# Varying a nanobody against the UPF0235 protein Poly24_46580

The target was Poly24_46580, a UPF0235 protein from Pirellulaceae. The sequence used here may represent one domain of it.

Target sequence: MIETTPRENQLIFAIHVSAGSRRNEVGGQHDGALRVAVTQAPEKGKANAAIIKLLAKTLGISKSQLEIISGDTHRRKTIAASQIDPHEIDQQLQTLSTKG

Starting binder, a 125-residue nanobody: QVQLVESGGGLVQAGGSLRLSCAASGFTISDYRMAWFRRAPGKEREFVAAIFGLYGFTYYADSVKGRFTISRDHAKNTVSLQMNSLRPEDTAVYYCAAGSFSAISSSVAEYYKYWGQGTRVTVSA

In silico complex, binder last:
């Protein structure tokens, strides 16, 4: 399913991004990464901000708890979720991997 | 003004069912982590169930998993708790709670800012 790396109060996971999409959505997986689509243009700053906003809303946490830690310019990005329960977030990610 | 109002409590025999409802006003439940807690006489409040996130993720205390179902209705701005296969140890005052964010866990009462007055559930043997 989604590949995750748990740490104390943190979870590291990958996303696969589609920018400039028809609608915002989170769900499904691509090669162990969670699929994330945003409507914003692929310009890196705009898409990255939209990704963080959408993920925060989806997971029910603050934007400040999410960071892109690698892959800023790539479709496959590594996300750190901090100040969270890694078990709760992992369950959410695995549930999301089966959508759509 | 934020308000949470529980209803649906009552007396029921073991093995029976009850459905609790929590009507929220002054905020939109989809923007919050919504939960049920309960308190038996002489005990601290304990977590029962939570629902949150865009797609309505749910978490349950082990003692109620498989018997209780939390749900929400965005149109009515309500959260419900369907309680099946009730046991005498489920006797408690049940509280609806709302927390804007949780940094660590759904099950920690400190993360919930708004609380209802509670509705009493009594399960007789």
């Amino acid at each position: 399913m989604i590949e995750t790396t748990p740490r104390e109060n943190q979870l590291i996971f990958a996303i696969h991004v589609s920018a400039g999409s028809r609608r915002n959505e989170v769900g499904g997986q691509h090669d162990g990464a969670l699929r994330v689509a945003v409507t914003q243009a692929p310009e890196k700053g705009k898409a990255n901000a939209a990704i963080i906003k959408l993920l925060a809303k989806t997971l029910g946490i603050s934007k400040s708890q999410l960071e892109i830690i690698s892959g800023d310019t790539h479709r496959r990005k590594t996300i750190a979720a901090s100040q969270i329960d890694p078990h709760e977030i992992d369950q959410q990610l695995q549930t999301l991997s089966t959508k759509g | 003004q934020v308000q949470l109002v529980e209803s649906g409590g009552g007396l029921v025999q073991a093995g029976g069912s009850l459905r609790l409802s929590c009507a929220a006003s002054g905020f939109t439940i989809s923007d919050y982590r919504m939960a049920w807690f309960r308190r038996a006489p002489g005990k601290e409040r304990e977590f029962v169930a939570a629902i949150f996130g865009l797609y309505g993720f749910t978490y349950y205390a082990d003692s109620v998993k498989g018997r209780f179902t939390i749900s929400r209705d965005h149109a009515k701005n309500t959260v419900s708790l369907q309680m099946n296969s009730l046991r005498p140890e489920d006797t408690a005052v049940y509280y609806c709670a709302a927390g804007s964010f949780s940094a660590i866990s759904s099950s920690v009462a400190e993360y919930y800012k708004y609380w209802g007055q509670g509705t009493r559930v009594t399960v007789s043997a």

The site on the target combined helices and loops. One helical stretch supplied K57, T58 and L59, and led through a loop at G60, I61 and S62 to Q65. Another loop, Q83 to D85, led into a helix presenting E88, Q91, Q92, T95, L96 and K99.

All structures were computed, and each replacement's effect was inferred from a prediction of the interface rather than measured. Each step made one replacement in the template, meaning the best design up to that point. Residues are numbered sequentially along each chain, without an antibody numbering scheme.

## Step 1: S102R

When introduced into this binder, S102R had essentially no effect on predicted binding. The CDR3 serine only grazed target Q65. Arginine also reached target S62 and Q83, but all these contacts were glancing, which may explain why its length added nothing. The starting design remained the template.

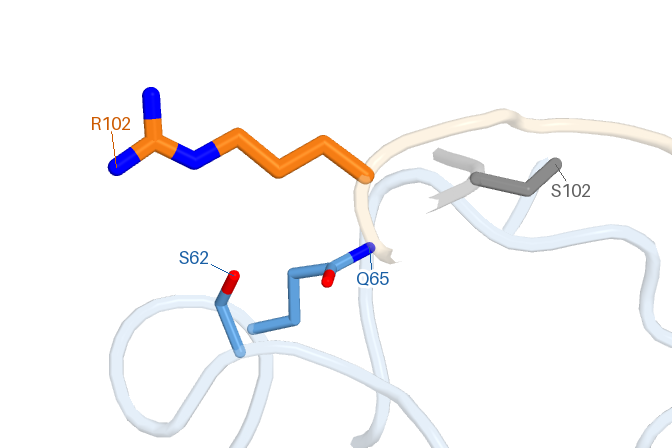
S102R near target S62 and Q65, with the old side chain in gray, the new one in orange and target residues in blue. The close-ups each come from a single predicted structure, whose polar contacts are dashed; a bond that most other predictions lack is treated as absent in the text.

## Step 2: F57W

Introduced into the template, F57W produced a gain in predicted binding. In CDR2, phenylalanine had rested against target Q92. Tryptophan spread across Q92, T95 and L96 and hydrogen-bonded to the backbone of target T58. Its larger ring carries an NH donor that phenylalanine lacks, which probably helped it bridge the two helices.

Nearby, binder F52 shifted from target Q92 to G60, and binder Y59 gained a hydrogen bond to Q92. Binder L54 and Y55 lost their hydrogen bonds to the target backbone at T58 and V26, respectively. F57W was carried forward.

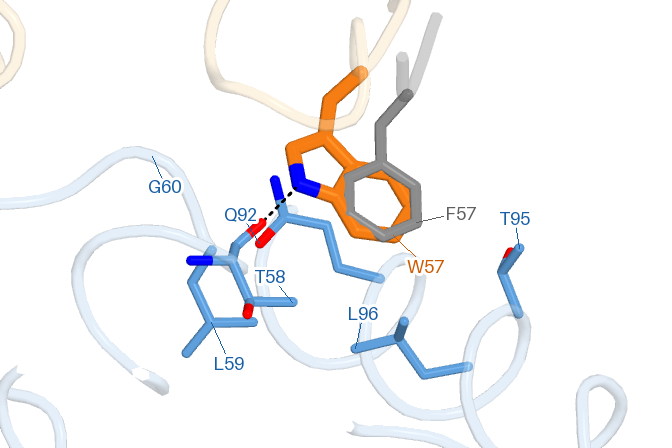
F57W with target T58, L59, G60, Q92, T95 and L96.

## Step 3: Y55N

The takeaway for Y55N was that predicted binding deteriorated. The CDR2 tyrosine had lain against target T58, L96 and K99, whereas the asparagine variant could not be placed reliably. Asparagine may have been too short for this spot, but there were no dependable new contacts to test that idea against. The template kept Y55.

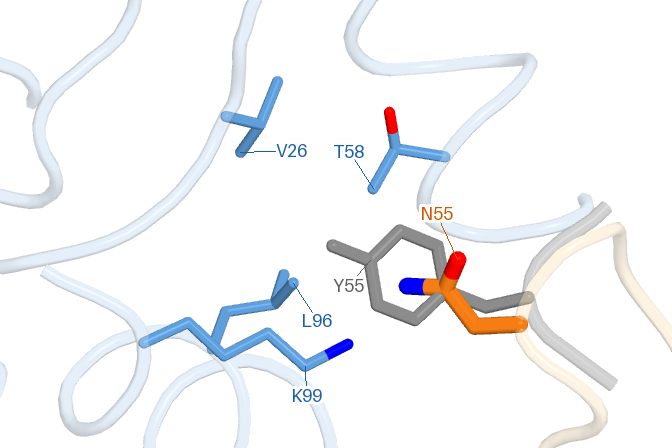
Y55N with target V26, T58, L96 and K99.

## Step 4: S102Q

Given S102Q, modelled binding to the target stayed level. Serine had brushed target S62, Q65 and Q83, and glutamine brushed just the first two. Like arginine before it, this longer polar side chain apparently found no firm partner, and S102 stayed.

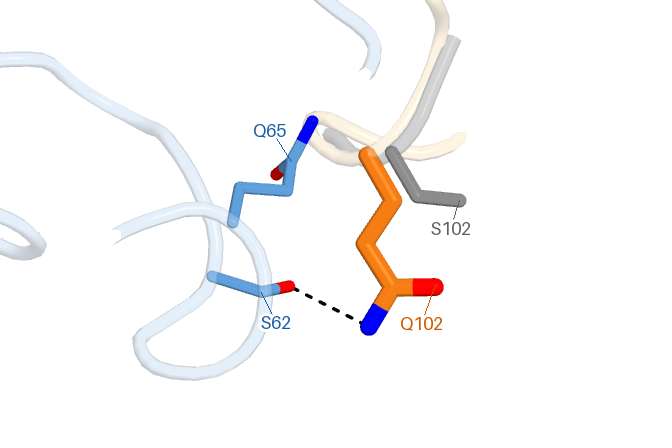
S102Q beside target S62 and Q65.

## Step 5: Y59F

When introduced into this binder, Y59F improved predicted binding. The CDR2 tyrosine had leaned on target E88 and Q91, with hydrogen bonds to the E88 backbone and to Q92. Phenylalanine gave up both bonds and sat against all three residues.

A hydroxyl must shed water to enter an interface, and its new hydrogen bonds do not always repay that cost. That may be why the plain ring did better here. Y59F joined the template.

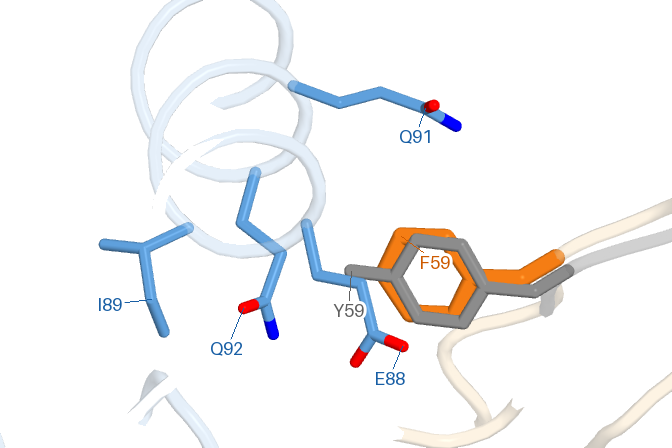
Y59F with target E88, I89, Q91 and Q92.

## Step 6: A103I

Introduced into the template, A103I produced a gain in computed binding. The CDR3 alanine had made no consistent contact, and isoleucine only skimmed target Q65 and Q83. Next door, however, binder S102 gained a hydrogen bond from its backbone to target Q65. Branched isoleucine restricts backbone movement, so the benefit may have come from shaping the loop. A103I was carried forward.

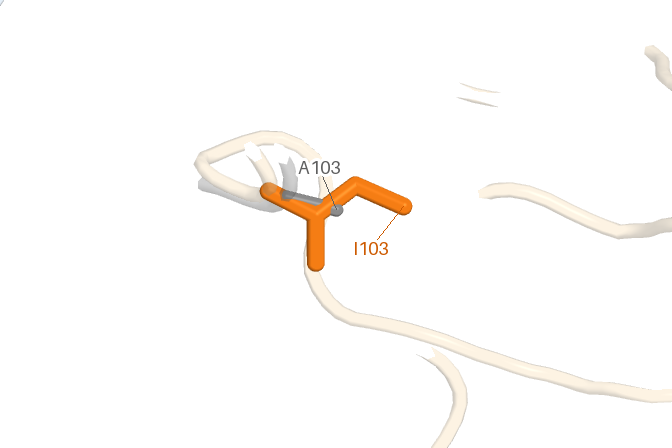
A103I, with no target residue close enough to be drawn.

## Step 7: S102R beside I103

For S102R in the updated template, the takeaway was weaker predicted binding. Arginine made a hydrogen bond to target S64, but the backbone bond to target Q65 disappeared. Binder F101 also lost contact with target G60, and binder S105 lost its hydrogen bond to target E88.

The same replacement had been neutral in step 1, suggesting that CDR3 now had a more favorable arrangement to disturb. The template kept serine.

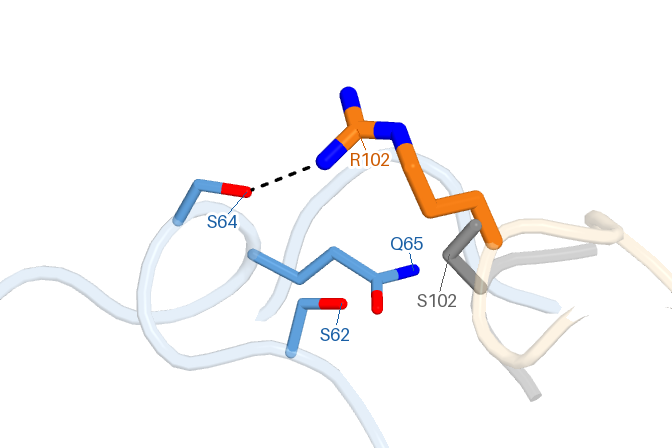
S102R with target S62, S64 and Q65.

## Step 8: I104D

Given I104D, predicted binding dropped sharply. The CDR3 isoleucine had nestled against target Q83 and I84 while its backbone hydrogen-bonded to that of target D85. Aspartate kept that bond and the Q83 contact but lost I84, and binder S102 lost its bond to target Q65.

The likely trouble was twofold: a hydrophobic contact vanished, and a negative charge arrived near the acidic D85. The template retained I104.

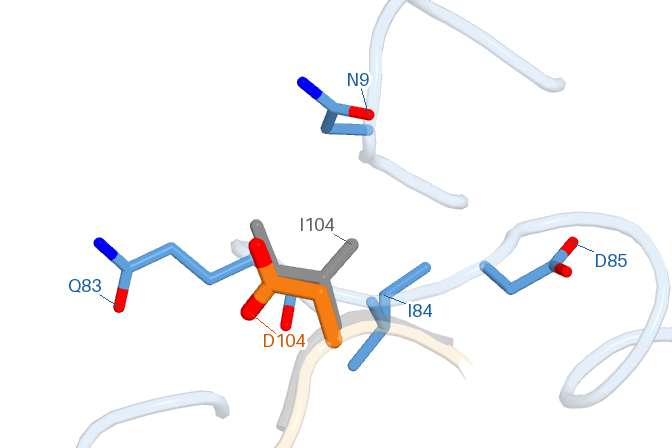
I104D with target N9, Q83, I84 and D85.

## Step 9: F52E

When introduced into this binder, F52E severely impaired predicted binding. The CDR2 phenylalanine had covered target G60, where the lack of a side chain lets a flat ring approach the backbone. The glutamate variant had no reliable modelled placement. Trading that ring for a charge that is costly to bury was a plausible cause, and F52 stayed.

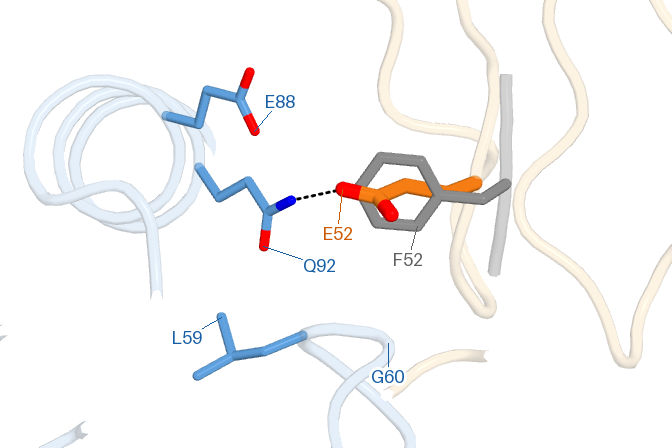
F52E with target L59, G60, E88 and Q92.

## Step 10: R33N

Introduced into the template, R33N produced a large loss in modelled binding. The CDR1 arginine had formed a salt bridge with target E88, while the shorter, neutral asparagine found no lasting contact. Binder F101 also lost its contact with target G60, as did binder S102 its bond to target Q65. The position appeared to need arginine's reach and positive charge, and R33 was kept.

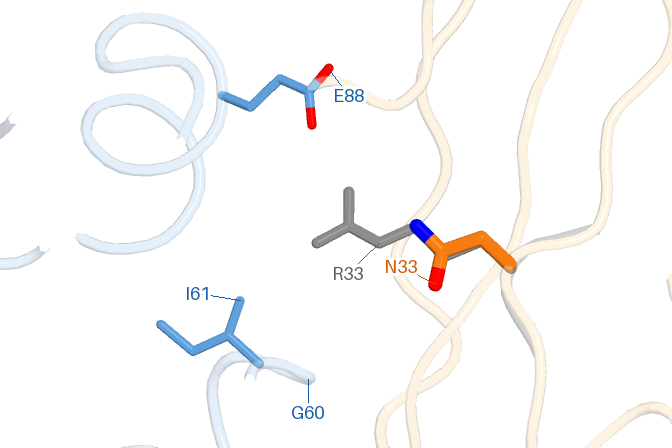
R33N with target G60, I61 and E88.

## Step 11: W57F

The takeaway for W57F, a return to the starting residue, was that predicted binding deteriorated greatly. Phenylalanine still lay against target Q92, T95 and L96, but its ring could not hydrogen-bond to the target T58 backbone. Binder L54 gained backbone bonds to target K57 and T58, plus packing against T58, without making up the difference. This suggested that tryptophan's hydrogen bond mattered alongside its size. W57 remained.

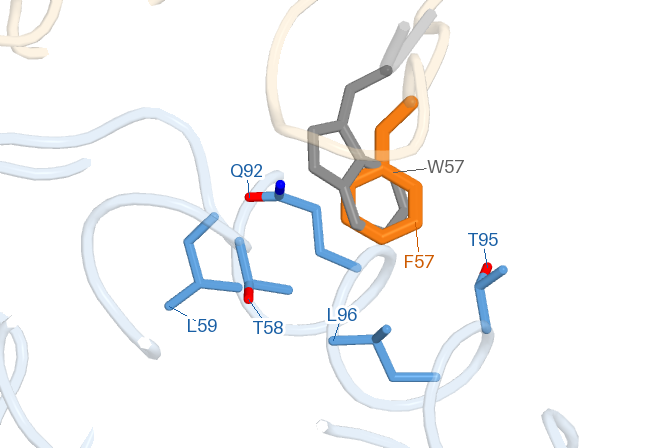
W57F with target T58, L59, Q92, T95 and L96.

## Step 12: Y55Q

Given Y55Q, computed binding stayed about level. In this template the tyrosine rested only against target T58, and glutamine kept a faint contact there. An aromatic ring therefore seemed dispensable.

Glutamine's extra length might explain why it was tolerated when asparagine was not, but the templates also differed: in step 3, tyrosine had additional contacts to lose. With no gain on offer, Y55 stayed.

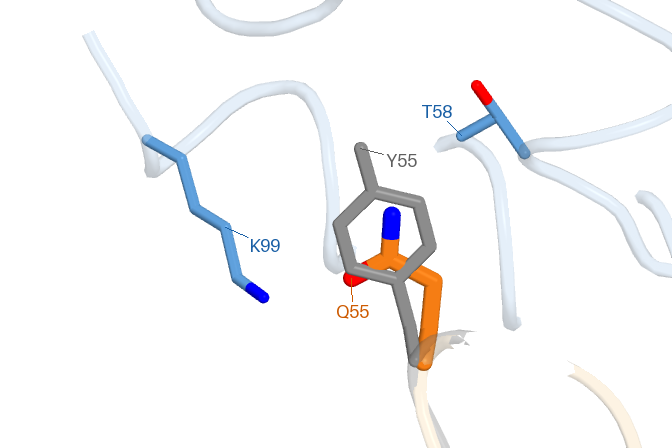
Y55Q beside target T58 and K99.

## Step 13: F59Y

When introduced into this binder, F59Y impaired predicted binding. Restoring the hydroxyl brought back hydrogen bonds to target Q92 and the target E88 backbone. The ring no longer packed against Q92, however, and binder S102 lost its bond to target Q65. As in step 5, this surface seemed to prefer a plain ring, and the template kept F59.

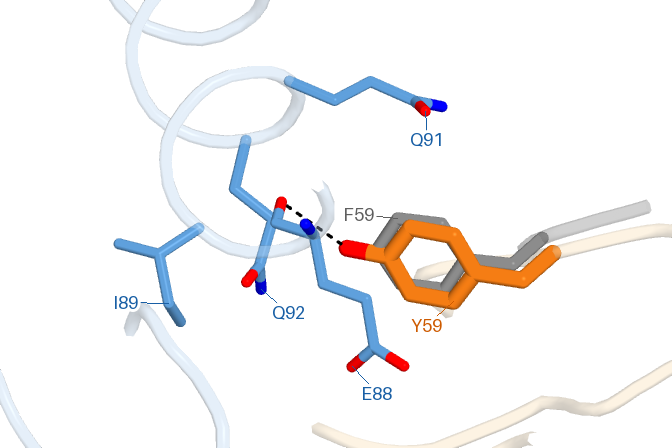
F59Y with target E88, I89, Q91 and Q92.

## Step 14: W57L

Introduced into the template, W57L produced a loss in predicted binding. Leucine fitted against target L59, Q92 and L96, but gave up target T95 and the hydrogen bond to the T58 backbone.

The surroundings shifted too. Binder F52 moved from target G60 to L59 and Q92, and binder R33 gained a hydrogen bond to the G60 backbone. Binder F59 lost its contact with target Q92, and binder S102 its bond to target Q65. Hydrophobic packing apparently replaced only part of tryptophan's contribution, and W57 stayed.

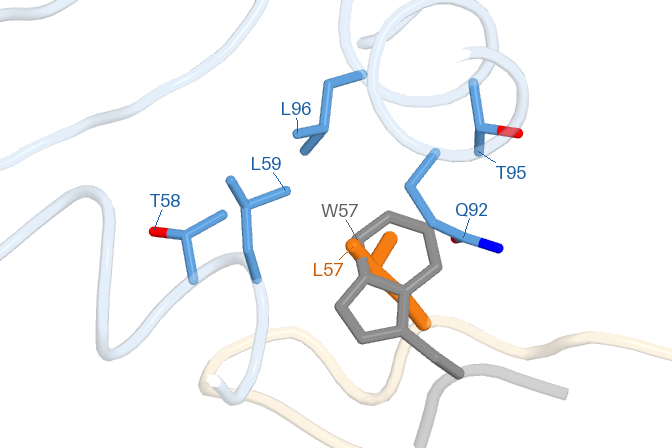
W57L with target T58, L59, Q92, T95 and L96.

## Step 15: R33L

For R33L, the takeaway was a steep decline in predicted binding. Leucine could not reproduce the salt bridge to target E88, and the variant settled into no dependable position. Both a polar and a hydrophobic neutral residue had now fared badly here, strengthening the case for the charge pair. The template retained R33.

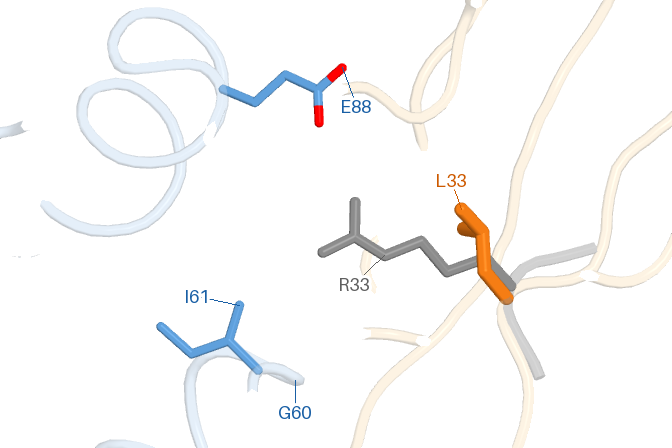
R33L with target G60, I61 and E88.

## Step 16: W57Y

Given W57Y, modelled binding dropped heavily. Tyrosine hydrogen-bonded to target Q91 and lay against Q91 and Q92, leaving target T58, T95 and L96. Binder F59 lost its packing against target E88 and Q91, binder F52 moved from target G60 to Q92, and binder L54 gained backbone bonds to target K57 and T58.

Tyrosine seemed to offer a donor in a less useful place. All three alternatives to tryptophan lacked its bond to T58, though the contacts did not clearly explain why leucine suffered least. W57 was kept.

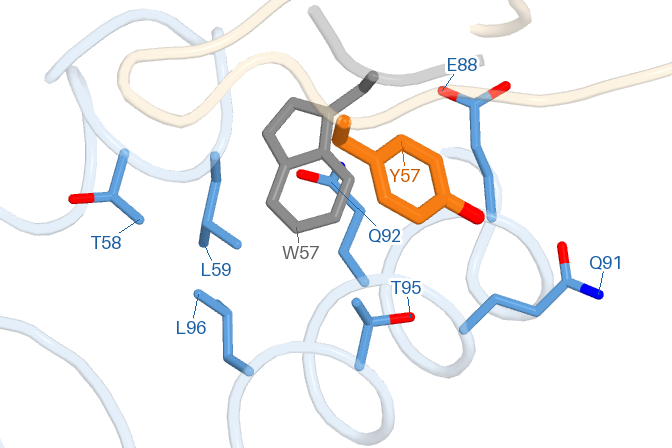
W57Y with target T58, E88, Q91, Q92, T95 and L96.

## Step 17: G53N

When introduced into this binder, G53N greatly impaired predicted binding. The CDR2 glycine had scarcely met target G60. Asparagine pressed against it and hydrogen-bonded to the backbones of target K57 and T58. Meanwhile, binder L54 lost its packing against K57, and binder S102 lost its bond to target Q65.

The added contacts did not account for so large a loss. Glycine may have allowed a loop shape or close approach that asparagine disturbed. G53 stayed.

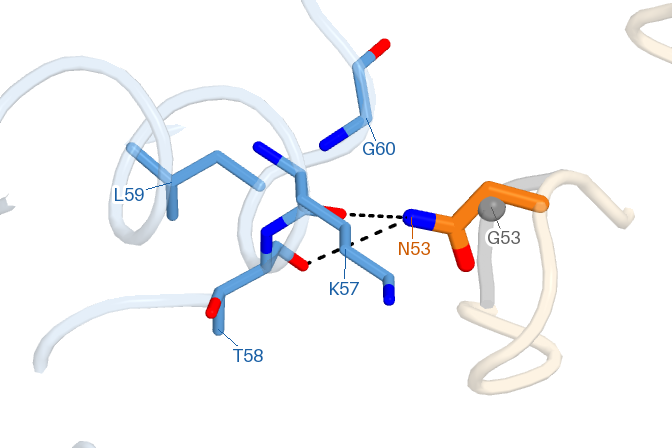
G53N with target K57, T58, L59 and G60.

## The best design: F57W, Y59F and A103I

The template from step 6 ranked highest in the series. Its three replacements gave far better predicted binding than the start, and its interface was modelled with confidence.

Final sequence: QVQLVESGGGLVQAGGSLRLSCAASGFTISDYRMAWFRRAPGKEREFVAAIFGLYGWTFYADSVKGRFTISRDHAKNTVSLQMNSLRPEDTAVYYCAAGSFSIISSSVAEYYKYWGQGTRVTVSA

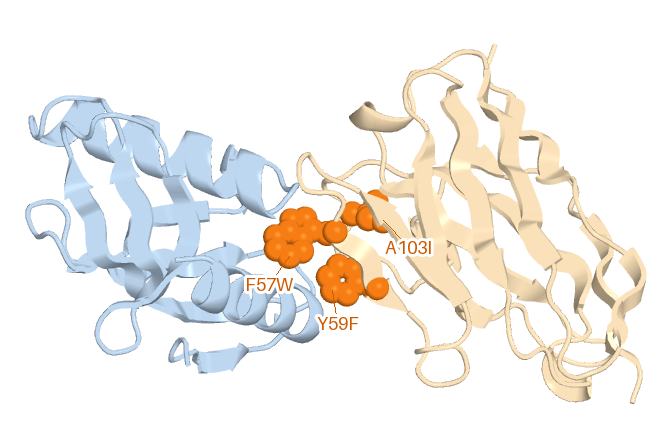
The whole final complex, with the target in pale blue, the binder in pale orange and the side chains changed by F57W, Y59F and A103I as orange spheres.

## What this target wants from a binder

The predictions favored a long, positive side chain opposite target E88, supplied by binder R33. Binder S105 and S106 also hydrogen-bonded to that glutamate, though neither was varied.

In CDR2, they favored three aromatic residues: F52 over target G60, F59 against target E88, Q91 and Q92, and W57 linking the target T58 backbone to Q92, T95 and L96. In CDR3, they favored hydrophobic I104 against target Q83 and I84, with I103 and S102 probably supporting the loop's shape. Binder position 55 was more forgiving, accepting glutamine, although asparagine did worse in an earlier template.

On the binder, the predictions argued against neutral residues at 33, acidic ones at 52 or 104, smaller substitutes for W57, and arginine at 102 once that backbone was bonded to target Q65. They also preferred glycine to asparagine at 53 and phenylalanine to tyrosine at 59, where extra hydrogen bonds appeared to matter less than preserving the fit around them.